Designing a nanobody against bacterial thioredoxin

The nanobody covers a patch of bacterial thioredoxin made of one short helix, the loops on either side of it, and a tryptophan from a separate loop. Every structure and binding outcome described here is computed from models of the two proteins together, not measured.

Target sequence: MSTVNVTDSSLEQVIQNNKLVLLDFWAPWCGPCRIIGPILEQLADELGSEVLVAKLNVDDNQLSAAKYRIQGIPTLKLFHNGKEVETFVGVQPLQTLKSAIKQYV

Starting binder sequence: EVQLVESGGGVVQPGGSLRLSCAASGSSISTYYLYWYRQAAGIERELIATINSSGKGGYVDSVKGRFTISRDNSENTMYLQMNSLRAEDTGLYYCAATNIAIIGPPFYWGQGTLVTVSS

This is the structural model for those sequences.
Amino acid sequence: MSTVNVTDSSLEQVIQNNKLVLLDFWAPWCGPCRIIGPILEQLADELGSEVLVAKLNVDDNQLSAAKYRIQGIPTLKLFHNGKEVETFVGVQPLQTLKSAIKQYV
Amino acid sequence: EVQLVESGGGVVQPGGSLRLSCAASGSSISTYYLYWYRQAAGIERELIATINSSGKGGYVDSVKGRFTISRDNSENTMYLQMNSLRAEDTGLYYCAATNIAIIGPPFYWGQGTLVTVSS
């Protein structure tokens, strides 16, 4: 229903245990991350039964940011059946994210 | 812009300890994410430890519990305390940095310091 926080220690388990995960790499100091936050909450409200919307704070979870080669925030990654299938860099409109998710439902 | 120089490498027996230092100049490390990487012969350079601007450390499984990363902003220096060293810890150790406003692979690199763990 709402977004889920993940960490370096929980991220792999979450990706592997959920059919579809949209992962937001963000940081508290990131201005644009404040714009996409409400969009992700709305996405979770509308499609939360079809996708797990997760957030990873890169300030506290640098290992995961390095593992996924994040080169700017916000960055969104879509995982389907444990595999990375889409990357979105920067603020994204809600409909862009919904359309991408619907391709895997 | 920051320049990084590692020191403290050497030869040590298995089970021993070493403390590596990464001295920074040109900028304060207070605004940087900092990293330790290592490279064994014939292997790609691998990330082993991270530390954020507030001093929170992260570790890959192979070093967790044995290595401790720290930073001292007043000395403009980062450290890696390596305990319970094993032969597989042998390699060239690099400190690295990127500005906290830029997320991605480290942009600034030291020259490396050699750690040899041998019987």

Residues are numbered sequentially along each chain, not by an antibody scheme. At the start, binder Y33 in CDR1 and N52 and K56 in CDR2 meet a polar cluster of target D59, D60 and Q62. Binder L47 and T50 cover target L63. In CDR3, I103 lies against target W29, V58, I70 and I73, and P105 against target Q71. Each design is made from, and compared with, the best so far, called the incumbent.

The first edit, I100->R in CDR3, leaves predicted stability about unchanged. Isoleucine only grazes target W29, whereas the longer arginine rests against it. The added contact brings no clear benefit here, and the starting design remains the incumbent.

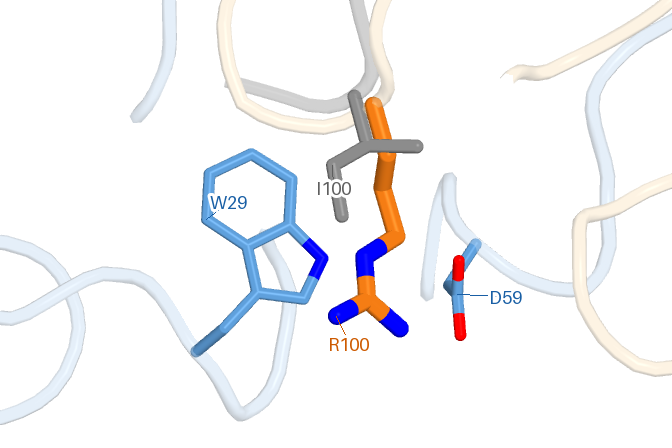
I100->R near target W29 and D59, with the old side chain gray, the new one orange and target residues blue. In every panel, a dashed line is a polar contact in that particular model; only those that persist from model to model count as bonds in the text.

N52->M in CDR2 is predicted to destabilize the complex severely. Asparagine hydrogen-bonds to target D60 and the D59 backbone, and through its own backbone to Q62. Methionine lacks the polar amide, a plausible cause, though the design yields no reliable pose to inspect.

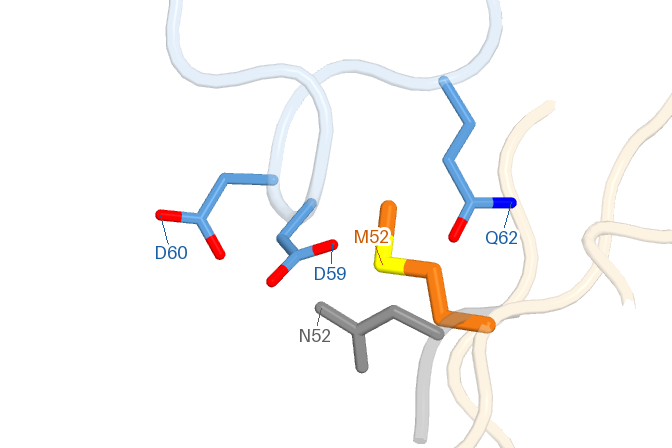
N52->M beside target D59, D60 and Q62.

With K56->F, also in CDR2, the design underperforms badly in silico. Lysine lies against target D60, where a positive charge should fit better than an aromatic ring. This is an inference, since the edited binder cannot be placed with confidence.

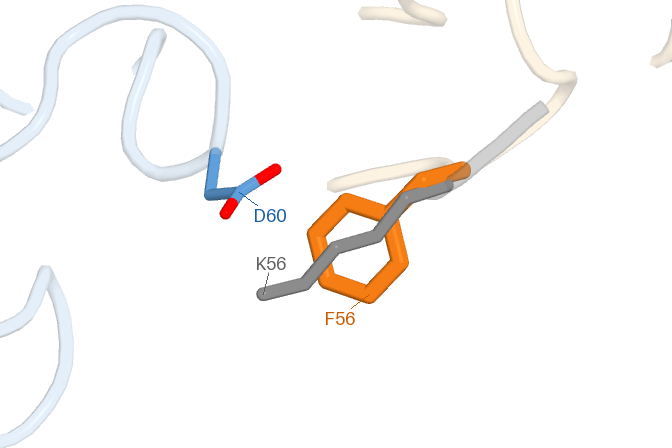
K56->F beside target D60.

The CDR2 edit I51->H makes little computed difference and is not kept. Both side chains merely brush target Q62, so there is little contact to gain or lose.

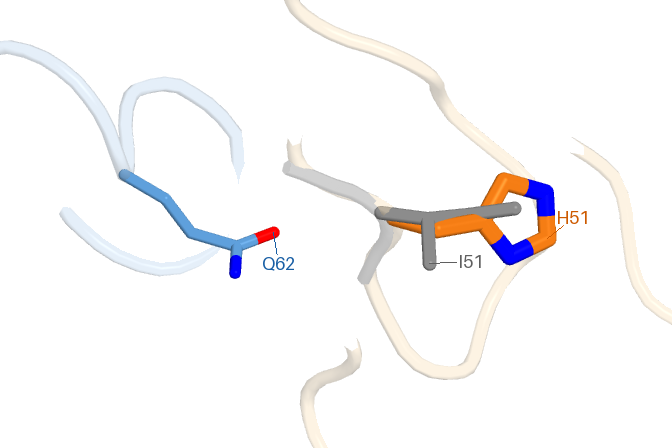
I51->H near target Q62.

Back in CDR3, I100->T performs on a par with the incumbent in silico and is set aside. Threonine is smaller and more polar than isoleucine, but neither makes much contact with target W29.

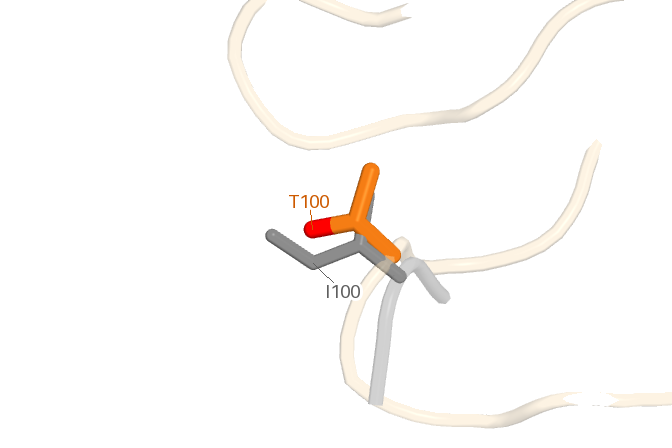
I100->T, with no target residue close enough to draw.

Together, N52->S and I100->P are predicted to destabilize the complex. Serine keeps the backbone hydrogen bond to target Q62 but loses those to D59 and D60. Proline gains contact with target W29 and a backbone bond to I73, while binder I103 leaves target W29 and I70. The losses may outweigh the gains, but neither edit can be blamed alone.

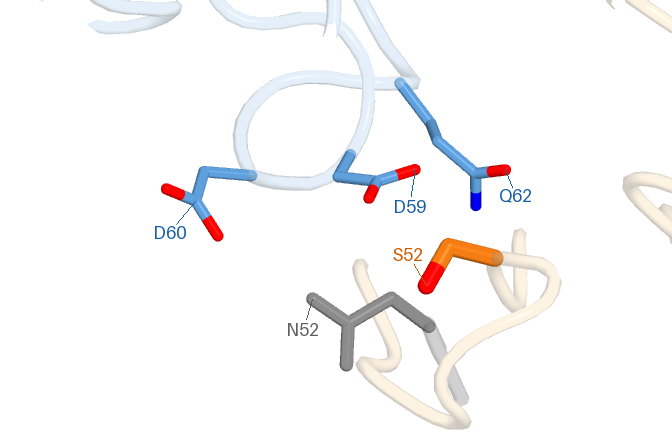
N52->S beside target D59, D60 and Q62.

I100->F comes out about level with the incumbent in silico. The ring reaches target W29, V58, A65, I70 and I73, far more than isoleucine does, and its backbone bonds to I73. However, the pose shifts and binder N52 and K56 lose contacts with target D60. The changes appear to cancel, and the edit is not kept.

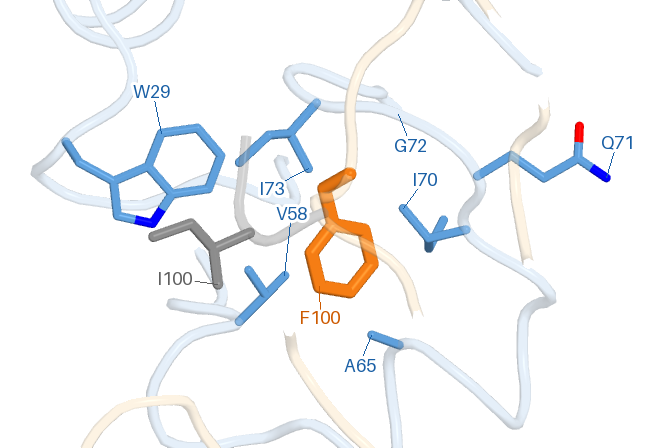
I100->F among target W29, V58, A65, I70 and I73, with the old binder laid onto the new pose.

Pairing Y33->E in CDR1 with Y59->L in CDR2 gives a design that greatly underperforms in silico. Binder Y33 hydrogen-bonds to target D59 and touches Q62, while binder Y59 hardly reaches target L63. Glutamate may be repelled by the target aspartate, but with two edits and no dependable pose, the cause stays open.

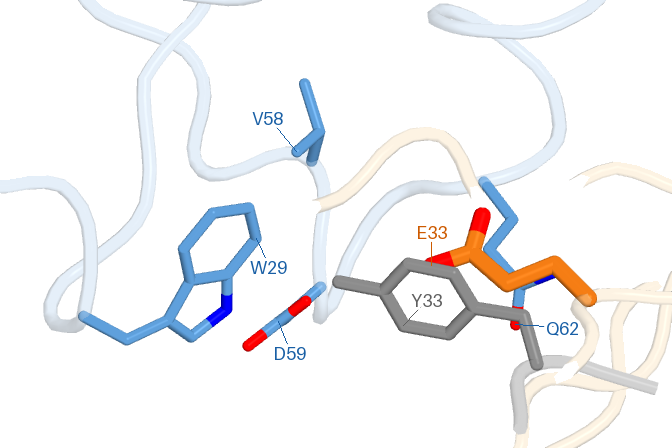
Y33->E near target W29, V58, D59 and Q62.

Pairing A101->S with I103->P in CDR3 gives a design that outperforms the start in silico and becomes the incumbent. Serine, like alanine, makes only glancing contact. Proline keeps target V58 and I70 but gives up W29 and I73. Binder V60, I102 and P105 gain contacts with target L63, Q71 and R69 respectively, although binder N52 loses its bond to target D60. Proline may stiffen the loop in a useful shape, but this design cannot separate the two edits.

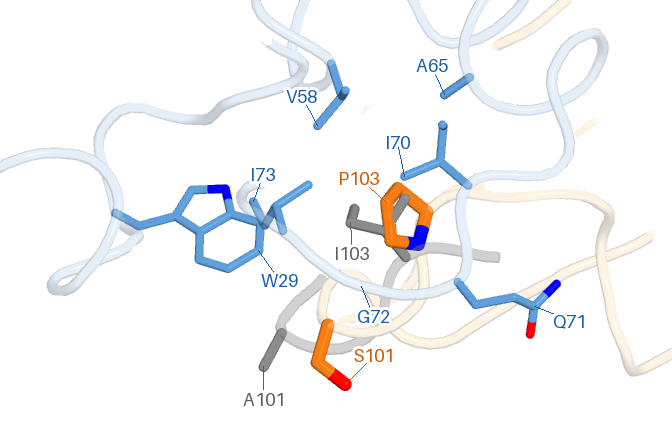
I103->P and A101->S near target W29, V58, I70, Q71 and I73.

P105->G in CDR3 destabilizes the modeled complex. Proline rests on target R69, whereas glycine makes backbone hydrogen bonds to Q71. The pose shifts toward target A66, shedding contacts with L63 and D60. Losing the side chain and loosening the loop may cost more than the new bonds return.

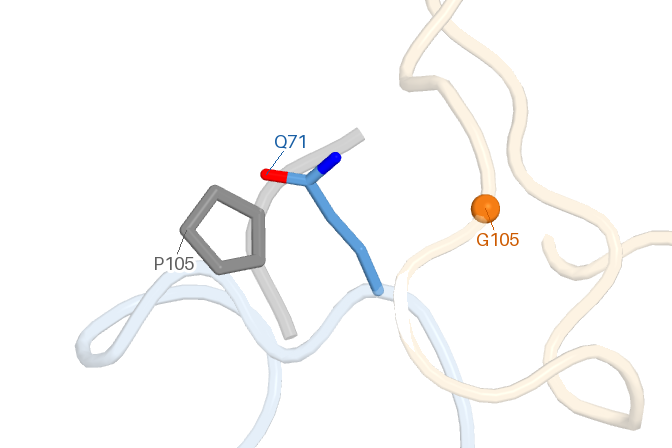
P105->G beside target Q71, with the old binder laid onto the new pose.

For K56->R in CDR2 with G104->I in CDR3, the prediction is strong destabilization. Lysine forms a salt bridge with target D60, and glycine bonds backbone to backbone with target I70. Arginine retains the charge, while branched isoleucine could distort the loop, but no trustworthy pose emerges and either edit may be responsible.

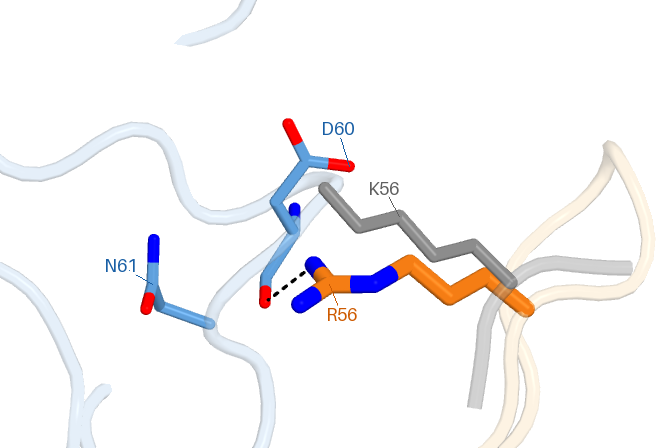
K56->R beside target D60 and N61.

The CDR1 edits Y33->F and Y35->M together underperform in silico. Phenylalanine lacks the tyrosine hydroxyl and loses the hydrogen bond to target D59, lying instead against Q62, A65 and A66. Position 35, previously just brushing target Q62, also meets A66. In the shifted pose binder N52 loses its bond to target D59 too, suggesting that helix contact does not replace these polar bonds.

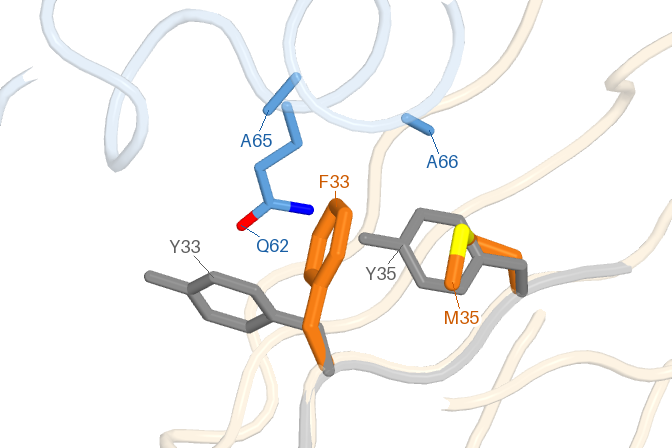
Y33->F and Y35->M near target Q62, A65 and A66, with the old binder laid onto the new pose.

I100->R, now made alongside S101 and P103, is predicted to stabilize the complex and is carried forward. Both side chains contact target W29. Binder Y33 gains contact with target V58 and a hydrogen bond to the D59 backbone, while binder K56 loses its packing against target D60. The same edit is neutral in the starting design, so its value seems to depend on the surrounding loop.

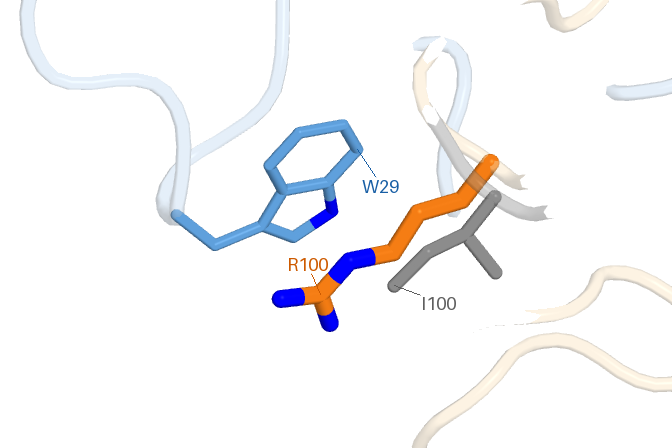
I100->R beside target W29.

With P105->I, the design outperforms the incumbent in silico and replaces it. Proline here touches target A66 and R69, whereas isoleucine spans R69 and Q71. Its larger nonpolar side chain may fit better along the carbon stems of these polar residues.

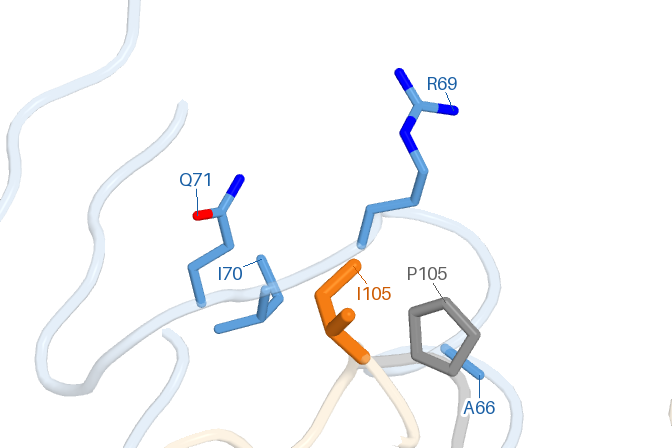
P105->I near target A66, R69, I70 and Q71.

P103->I, a return to the starting residue, is predicted to destabilize the complex. Isoleucine trades target I70 for W29 and adds a backbone bond to Q71. Elsewhere, binder Y33 loses its bond to the target D59 backbone, binder K56 its salt bridge, and binder I102 its contact with target Q71. This single edit isolates a benefit of proline, perhaps in positioning the rest of the interface.

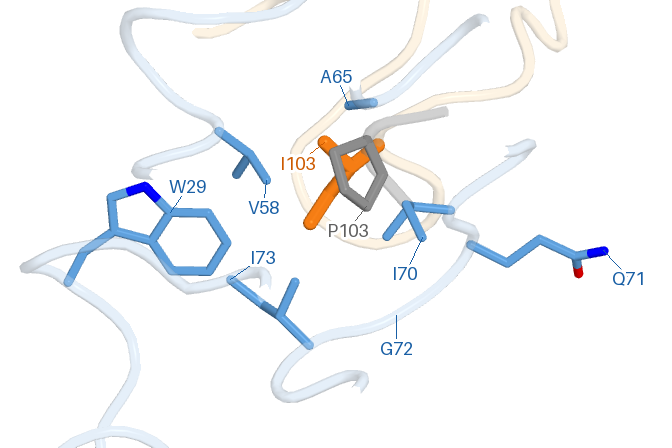
P103->I among target W29, V58, I70, Q71 and I73.

Combining R100->P with I105->G sharply destabilizes the modeled complex. Proline retains target W29 and adds a backbone bond to I73, while glycine exchanges packing on target R69 and Q71 for a hydrogen bond to Q71. The pose shifts and binder P103 leaves target V58 and I70, a loss of nonpolar contact that may explain the result.

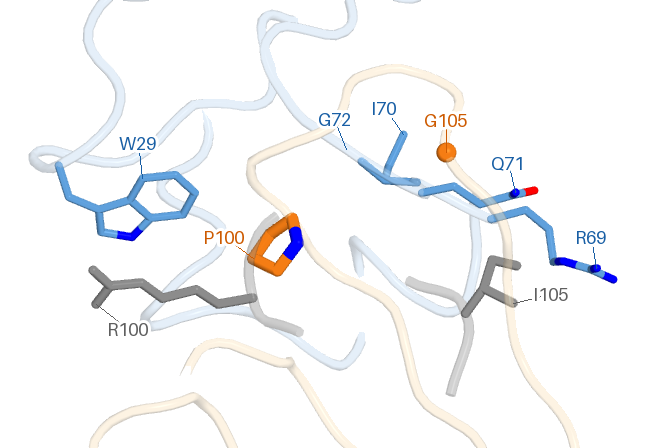
R100->P and I105->G near target W29, R69, I70, Q71 and G72.

A design with Y59->F and I105->W underperforms by a wide margin in silico. Binder position 59 still only skims target L63. Tryptophan leaves target R69 and spreads over I70 through I73. The binder shifts, gaining a salt bridge from R100 to target D59 but losing hydrogen bonds from its own Y33 and N52. The bulky ring is a likely cause, though it is not tested alone.

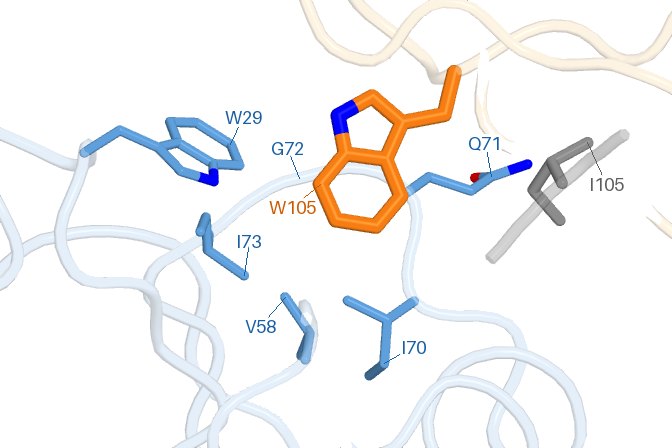
I105->W among target W29, V58 and I70 through I73, with the old binder laid onto the new pose.

I102->G in CDR3 is predicted to destabilize the complex. Isoleucine leans on target Q71, which glycine scarcely reaches. Binder Y33 also loses its bond to the target D59 backbone, and binder K56 its salt bridge, suggesting that a looser CDR3 unsettles the other loops.

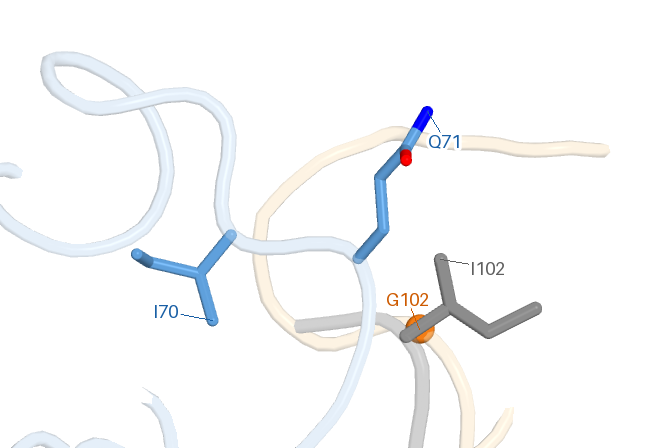
I102->G near target I70 and Q71.

The best design overall carries I100->R, A101->S, I103->P and P105->I. It far outperforms the start in silico, and its interface is predicted with confidence.

Final binder sequence: EVQLVESGGGVVQPGGSLRLSCAASGSSISTYYLYWYRQAAGIERELIATINSSGKGGYVDSVKGRFTISRDNSENTMYLQMNSLRAEDTGLYYCAATNRSIPGIPFYWGQGTLVTVSS

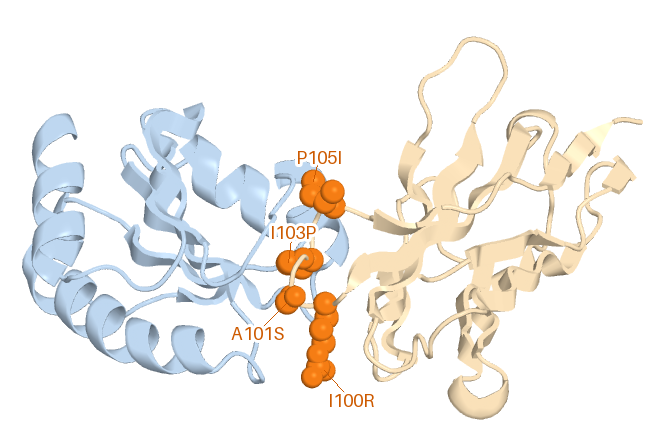
The final complex, with the target pale blue, the binder pale orange and side chains that differ from the start as orange spheres.

The predictions favor a binder that meets target D59, D60 and Q62 with polar partners: tyrosine at 33 and asparagine at 52 for hydrogen bonds, and lysine at 56 for a salt bridge. Beside them, binder L47 and T50 cover target L63. In CDR3 they favor proline at 103 against target V58, I70 and I73, and isoleucines at 102 and 105 along target Q71 and R69. Within that loop, arginine at 100 suits target W29, and G104 supplies a backbone bond to target I70.

The predictions argue against hydrophobic replacements at binder 52 and 56 and against glycine at 102 or 105. Paired edits also caution, less firmly, against replacing Y33, adding bulk at 104 or placing tryptophan at 105. Extra contacts bring no predicted gain here when they come with a shifted pose.